# A minibinder against S-adenosylmethionine decarboxylase proenzyme

The starting design was a 93-residue minibinder, modelled with one helix and one strand against S-adenosylmethionine decarboxylase proenzyme from Selenomonadaceae. All structures and mutation effects were inferred from computational predictions, not measured.

Target sequence: MDIQSRLLTVDFYNCKAEKCSDEDALRTKVSQALRELDLIPLQIISDVQESGHISLMALLPDGHLALHTHPELRHVSLDIYLCAEDAALDPIAQVMRKALQPEKTKSTHLRRGDFRSPAEIRPKTTTRVAPIRKIKSTGAKVIRILARRNRG

Starting design: GRIDYDAAYDRLEREYPESFRAHAELYRRLREAAERARREGLSADELITIFFEIVDRYAIENGYDGQISSEEDANGVFFTVPYPNGAVPFPIV

Co-folded model of the target and the binder:
Amino acid sequence: MDIQSRLLTVDFYNCKAEKCSDEDALRTKVSQALRELDLIPLQIISDVQESGHISLMALLPDGHLALHTHPELRHVSLDIYLCAEDAALDPIAQVMRKALQPEKTKSTHLRRGDFRSPAEIRPKTTTRVAPIRKIKSTGAKVIRILARRNRG
Amino acid sequence: GRIDYDAAYDRLEREYPESFRAHAELYRRLREAAERARREGLSADELITIFFEIVDRYAIENGYDGQISSEEDANGVFFTVPYPNGAVPFPIV
Repeated sequence: MDIQSRLLTVDFYNCKAEKCSDEDALRTKVSQALRELDLIPLQIISDVQESGHISLMALLPDGHLALHTHPELRHVSLDIYLCAEDAALDPIAQVMRKALQPEKTKSTHLRRGDFRSPAEIRPKTTTRVAPIRKIKSTGAKVIRILARRNRG
Repeated sequence: GRIDYDAAYDRLEREYPESFRAHAELYRRLREAAERARREGLSADELITIFFEIVDRYAIENGYDGQISSEEDANGVFFTVPYPNGAVPFPIV
């Protein structure tokens, strides 16, 4: 089975400024948006910089959501990544759009880990089924030791 | 204010004839979905979701990289699909 995942990136422009600067409200709204796909985050972390910029990350089973606000620009960026073939991520963005009240929204949907396209390189299948399946990361060729690294 | 989908797609066909010839089936599916939405009174959000699904499935069927870009503003919702001969905006709402 090939790894297939989806990434949705969203830019919200000219949001209401007060919607971009309330960390607690954003955490709540993100949780509500994730419920559209029956997703319960494993952890949500966020921080408010002195500038008023808010950064938020939600760790999901096989994915993540990232949100960054720039209240002085009335802009919010939102990224949603899931390792799920059939995930329609748009409902999450729709909840956030209604919460942020932007004048313009721009989004991009991407598929990743798709080995069925002619442009993708499928790895050789010399891997056995048993526990030997190792080693497999992007750009990393140096340190592949049996000492398992964190995943993620 | 909803977009007159027939007029909008006819205009796009005049402006991008090569794309419409190359992707005739995609445009047929989008027009059918727009007509259904008008008949059934679907919301803009529902129609946007349907269009995403149509474009995504079309990209998979044809081996494209699956990138779909969209913009929404006061003038409506537009999609851009990256296929071999370039991207063409699609009016949705």

Binder strand 1 paired with a target strand, the backbones of I68, S70 and E72 hydrogen-bonding to target H109, S107 and T105. Binder E71 and E72 formed salt bridges with target K104 and R97. Along binder helix 4, D45 paired with target R97 and K98, T49 hydrogen-bonded to target D90 and Q94, and F52 lay against target D90 and H109. Further along, binder D56 bridged to target R6, and binder I60 rested on target R111.

Every mutation was made in the binder, starting from the parent, the best design at that point.

## Strand 1 and helix 4

Step 1 was E71G + E72H, and the variant was predicted to bind less tightly than the parent. The glutamates had paired with target K104 and R97, and the variant could not be placed reliably. Lost charge pairing or a flexible glycine in the strand may have contributed, but the mutations were not separated.

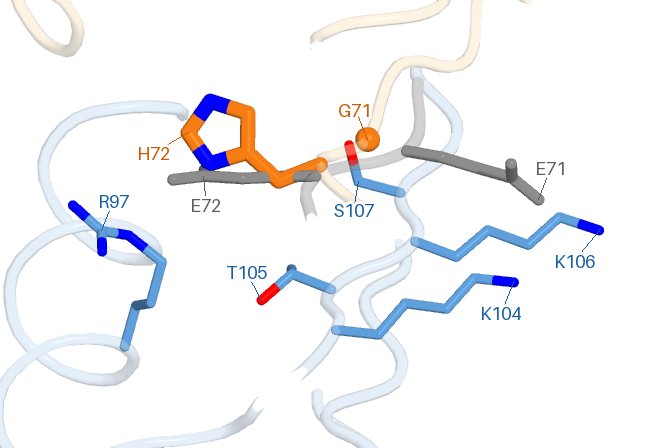
E71G + E72H laid onto the parent's pose near target R97, K104 and K106, with old side chains gray, new ones orange and target residues blue. The close-ups each come from a single predicted structure, whose polar contacts are dashed; the description keeps to bonds found in a majority of the models.

Step 2 swapped in E72Q and gave a stronger predicted binder, which became the parent. Glutamine gave up the salt bridge to target R97 but still lay against it, and the backbone bond to target T105 survived a shift in pose. A negative charge was apparently unnecessary here, perhaps because binder D45 already offered that arginine a partner.

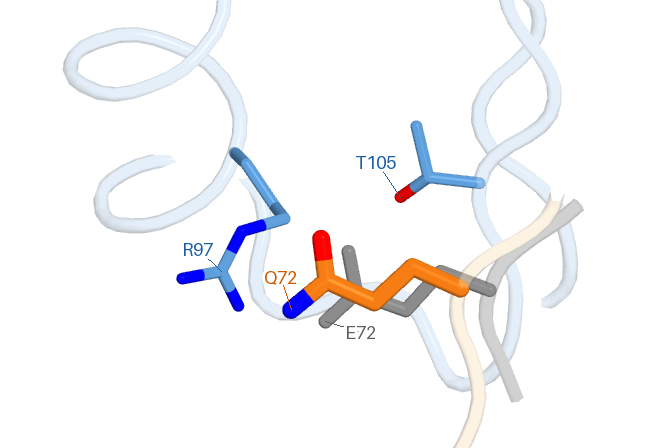
E72Q beside target R97 and T105, with the old binder laid onto the new pose.

In step 3, the computed effect of L42K + F52I + G66V was an improvement, and all three were kept. Binder F52 had by now been resting only on target H109, whereas I52 also reached target D90. Binder V66 lay against target R111, which glycine had only grazed, and the shifted pose brought binder I68 against target H109. Position 42 had no lasting contact before or after. Closer packing by branched side chains was a plausible cause, though no mutation was isolated.

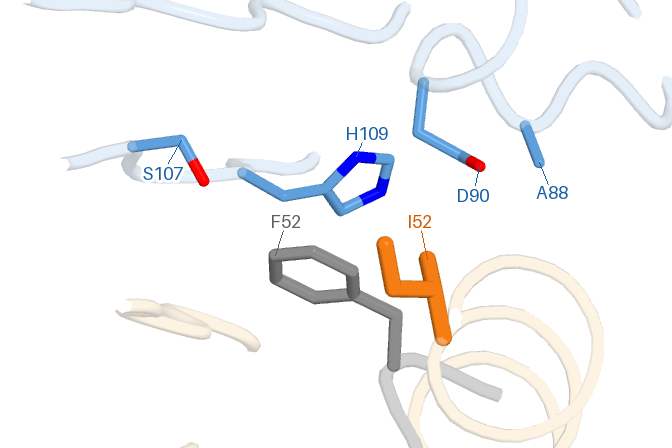
F52I among target A88, D90, S107 and H109.

Step 4 tried Q72K, and the modelled complex was far weaker than the parent's. The backbone bond to target T105 remained, but lysine put a positive charge beside target R97, and binder D45 lost its salt bridge to target K98. Repulsion, which neither glutamate nor glutamine would suffer, was the likely explanation.

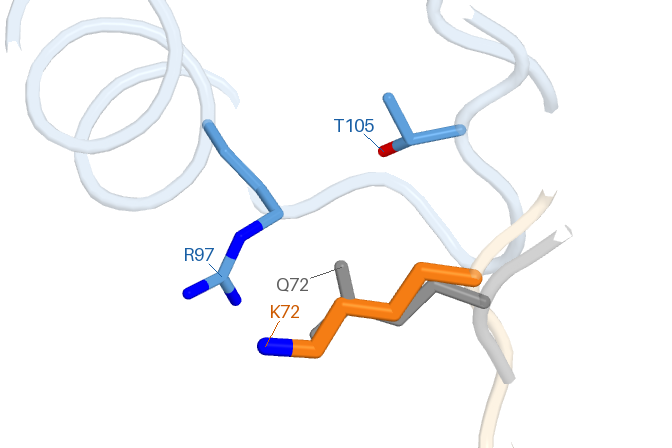
Q72K beside target R97 and T105, with the old binder laid onto the new pose.

With E53I in step 5, the design ended up a stronger predicted binder and became the parent. Both side chains contacted target A88, although the pose moved. Alanine's methyl group offers nothing to a charge, so nonpolar isoleucine was probably the better match.

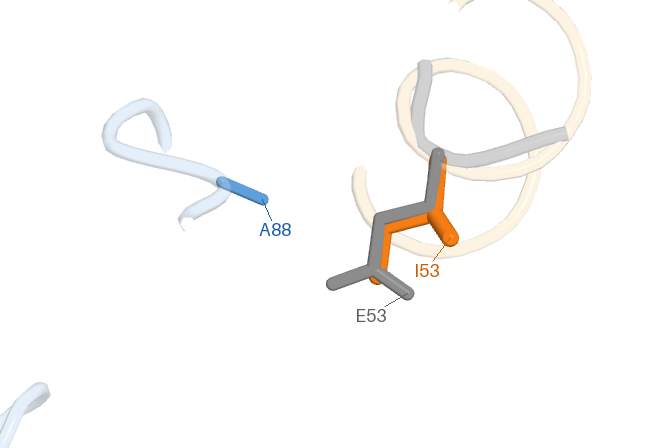
E53I next to target A88, with the old binder laid onto the new pose.

In step 6, D45N + A74M + F79D brought a large reduction in predicted binding. No dependable pose emerged. In the parent, D45 had touched target Q94 and paired with target K98, A74 had brushed target E103, and F79 had made no stable contact. Neutralizing the aspartate could have cost a salt bridge, while replacing phenylalanine with a charge could have disturbed the binder's fold.

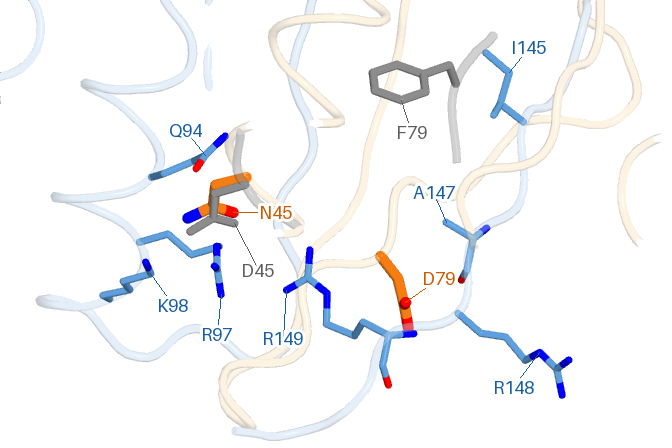
D45N + F79D laid onto the parent's pose, with target Q94, R97, K98 and I145.

Step 7 was I60A, and the variant was expected to bind less tightly than the parent. Isoleucine had leaned on target R111, but alanine scarcely reached it or target R116. In the shifted pose, binder D56 gained a salt bridge to target R111 while approaching the like-charged target D86. The arginine seemed to need a larger nonpolar neighbor.

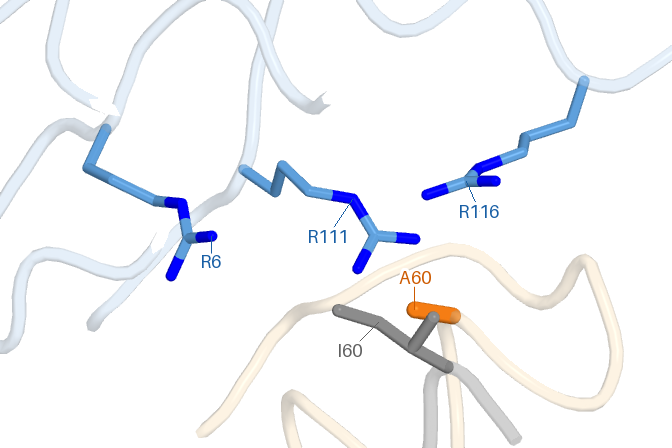
I60A with target R6, R111 and R116.

## The strands and surrounding loops

Step 8 swapped in S69E + V77I + P82K and left a far weaker predicted binder. Binder E69 contacted target T108 more fully than serine had, I77 newly grazed the target around R144, and position 82 stayed unengaged. As the pose moved, binder Y64 gained a backbone hydrogen bond to target R111, but binder D45, D56 and V66 lost their bonds to target K98, H109 and R111. Those losses probably outweighed the gains.

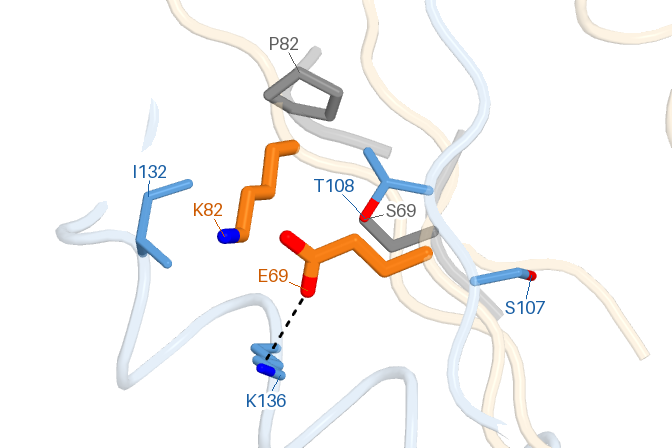
S69E + P82K with target S107, T108, I132 and K136, the old binder laid onto the new pose.

In step 9, the predicted effect of G1H + Y83W was an improvement, and both were carried forward. Binder Y83 had only skimmed target G139, and neither new loop residue held a contact with the target. The pose shifted, but the contacts did not explain the gain.

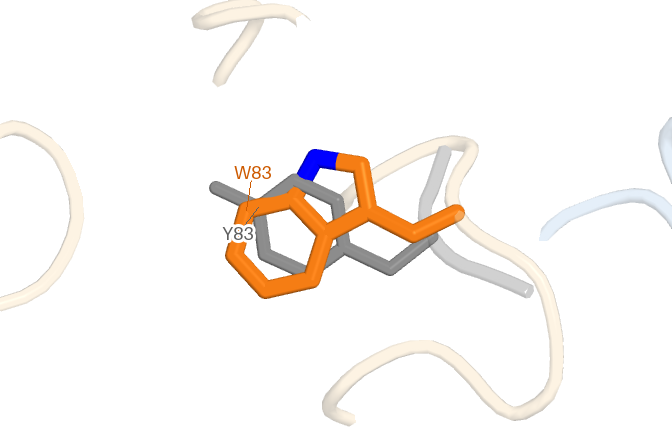
Y83W, with the old binder laid onto the new pose and no target residue near enough to draw.

Step 10 combined E15K + D56N + Q72A, and the variant was computed to bind far less tightly. Its placement was uncertain. Binder D56 had paired with target R6 and hydrogen-bonded to target H109, while binder Q72 had hydrogen-bonded to target Q94 and lain against target R97. Binder E15 had had no regular partner. Stripping polar interactions from both helix and strand may have caused the drop.

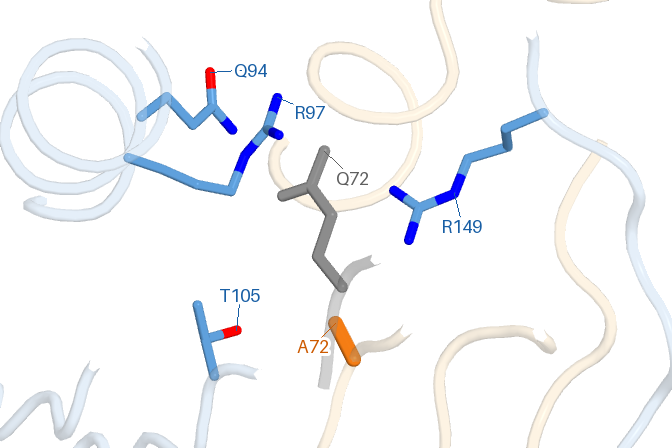
Q72A with target Q94, R97 and T105.

## Strand 2 and the target's C-terminal loop

With G76Q in step 11, the design came out a far weaker binder in the prediction. Glycine had lightly touched target I145, and glutamine found no lasting contact in the shifted pose. So small a contact change explained little; the position may need glycine's size or backbone freedom.

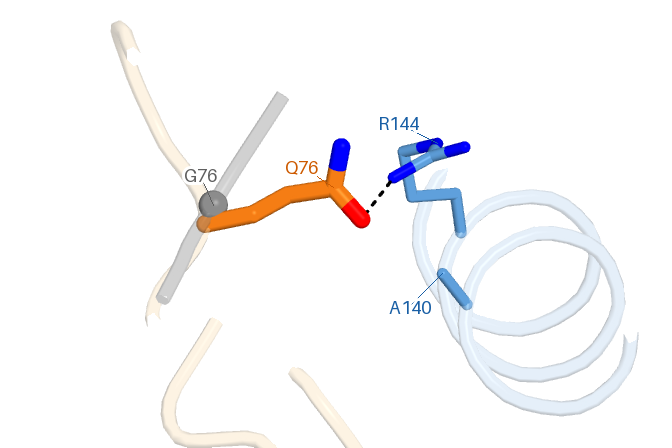
G76Q with target A140 and R144, the old binder laid onto the new pose.

In step 12, the effect of Y16D + W83Q + P91I was a large reduction in modelled binding. Binder Y16 had rested on target K141, which aspartate hardly reached despite its opposite charge. Position 83 remained unengaged. New contacts, including binder I91 and L12 on target I145 and binder R57 with target D86, did not compensate. Losing the aromatic rings or the proline may have altered the binder's loops.

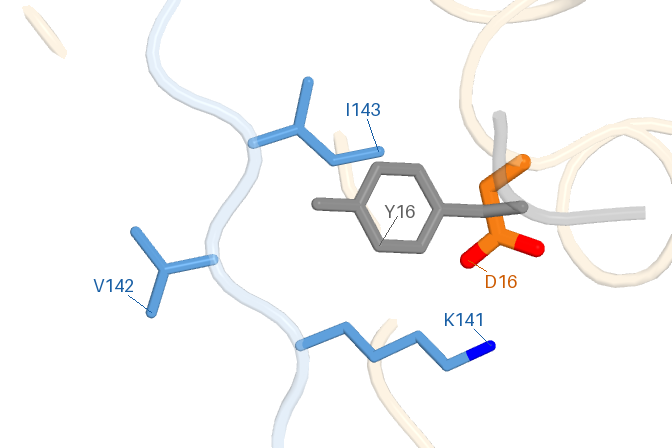
Y16D beside target K141, V142 and I143.

## Around target H109 and V142

Step 13 was R2E + I53Q + S70W, and the predicted complex was weaker than the parent's. Binder W70 kept the backbone bond to target S107 and spread over target L8, S107 and H109, but lacked serine's additional hydrogen bond. Binder Q53 nearly lost touch with target A88, and position 2 stayed out of contact. Either loss could have mattered; the one at position 53 agreed with step 5.

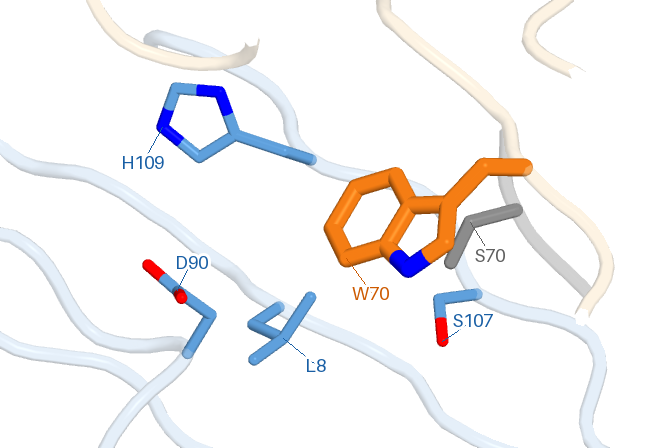
S70W among target L8, D90, S107 and H109, with the old binder laid onto the new pose.

Step 14 swapped in I68N + V77F + V81W and gave a far weaker predicted binder. Binder N68 retained the backbone bond to target H109 but not isoleucine's packing, and binder I52 and D56 also lost hold of that histidine. Binder F77 lost valine's faint contact with target I145, and position 81 remained unengaged. Disruption around the histidine was a likely cause, though the bulky aromatics might also have strained the fold.

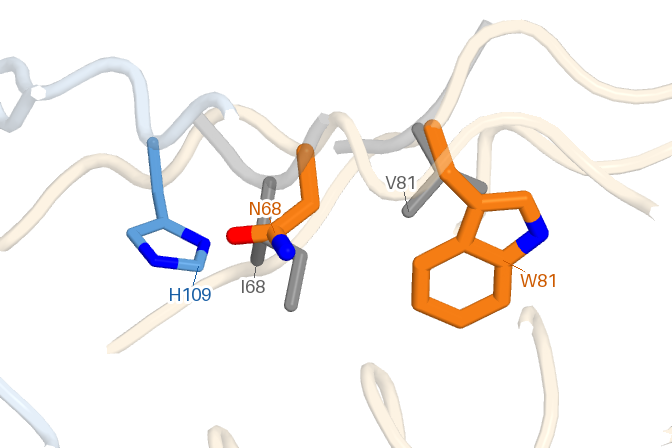
I68N + V81W with target H109, the old binder laid onto the new pose.

In step 15, the computed effect of F78M was roughly neutral, and the parent was retained. Methionine lost phenylalanine's contacts with target V142 and R144. In the shifted pose, binder D65 paired with target R116 and binder E71 settled against target K104, possibly offsetting the loss.

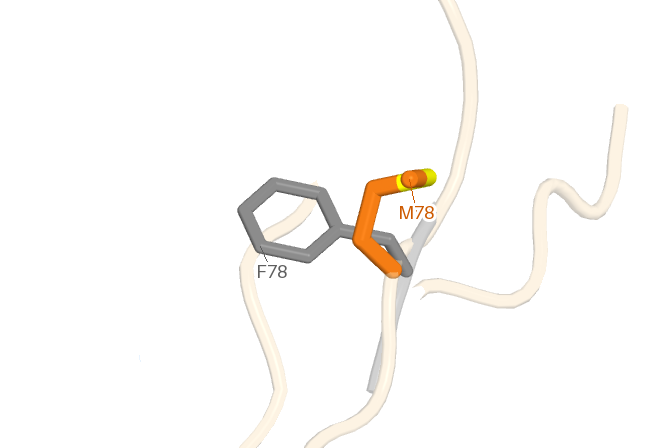
F78M, with the old binder laid onto the new pose and no target residue near enough to draw.

## The whole interface

The best design came from step 9 and carried G1H + L42K + F52I + E53I + G66V + E72Q + Y83W. It was predicted to bind far better than the start, with a confidently modelled interface.

Final design: HRIDYDAAYDRLEREYPESFRAHAELYRRLREAAERARREGKSADELITIFIIIVDRYAIENGYDVQISSEQDANGVFFTVPWPNGAVPFPIV

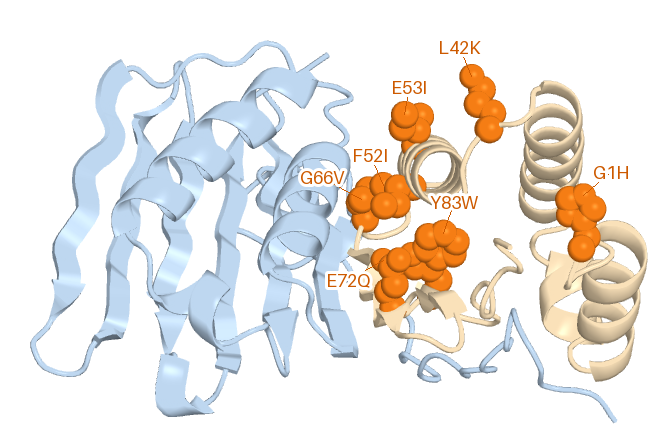
The final complex, with the target pale blue, the binder pale orange and side chains that differ from the start as orange spheres.

The predictions favored a binder whose backbone at positions 66, 68, 70 and 72 paired with target R111, H109, S107 and T105. Branched nonpolar side chains accompanied that pairing: binder I52 and I68 on target H109, I53 on target A88, and I60 and V66 on target R111. Acidic binder D45, D56 and E71 met the target's basic residues, and small polar T49 and S70 supplied hydrogen bonds, although none of these was tested alone.

Single mutations gave the clearest preferences: isoleucine at binder positions 53 and 60, neutral glutamine at 72 and glycine at 76, with 78 tolerating methionine. The predictions argued against a positive charge beside target R97, a shortened side chain at binder position 60, and combinations that removed the acidic anchors or loosened the packing around target H109.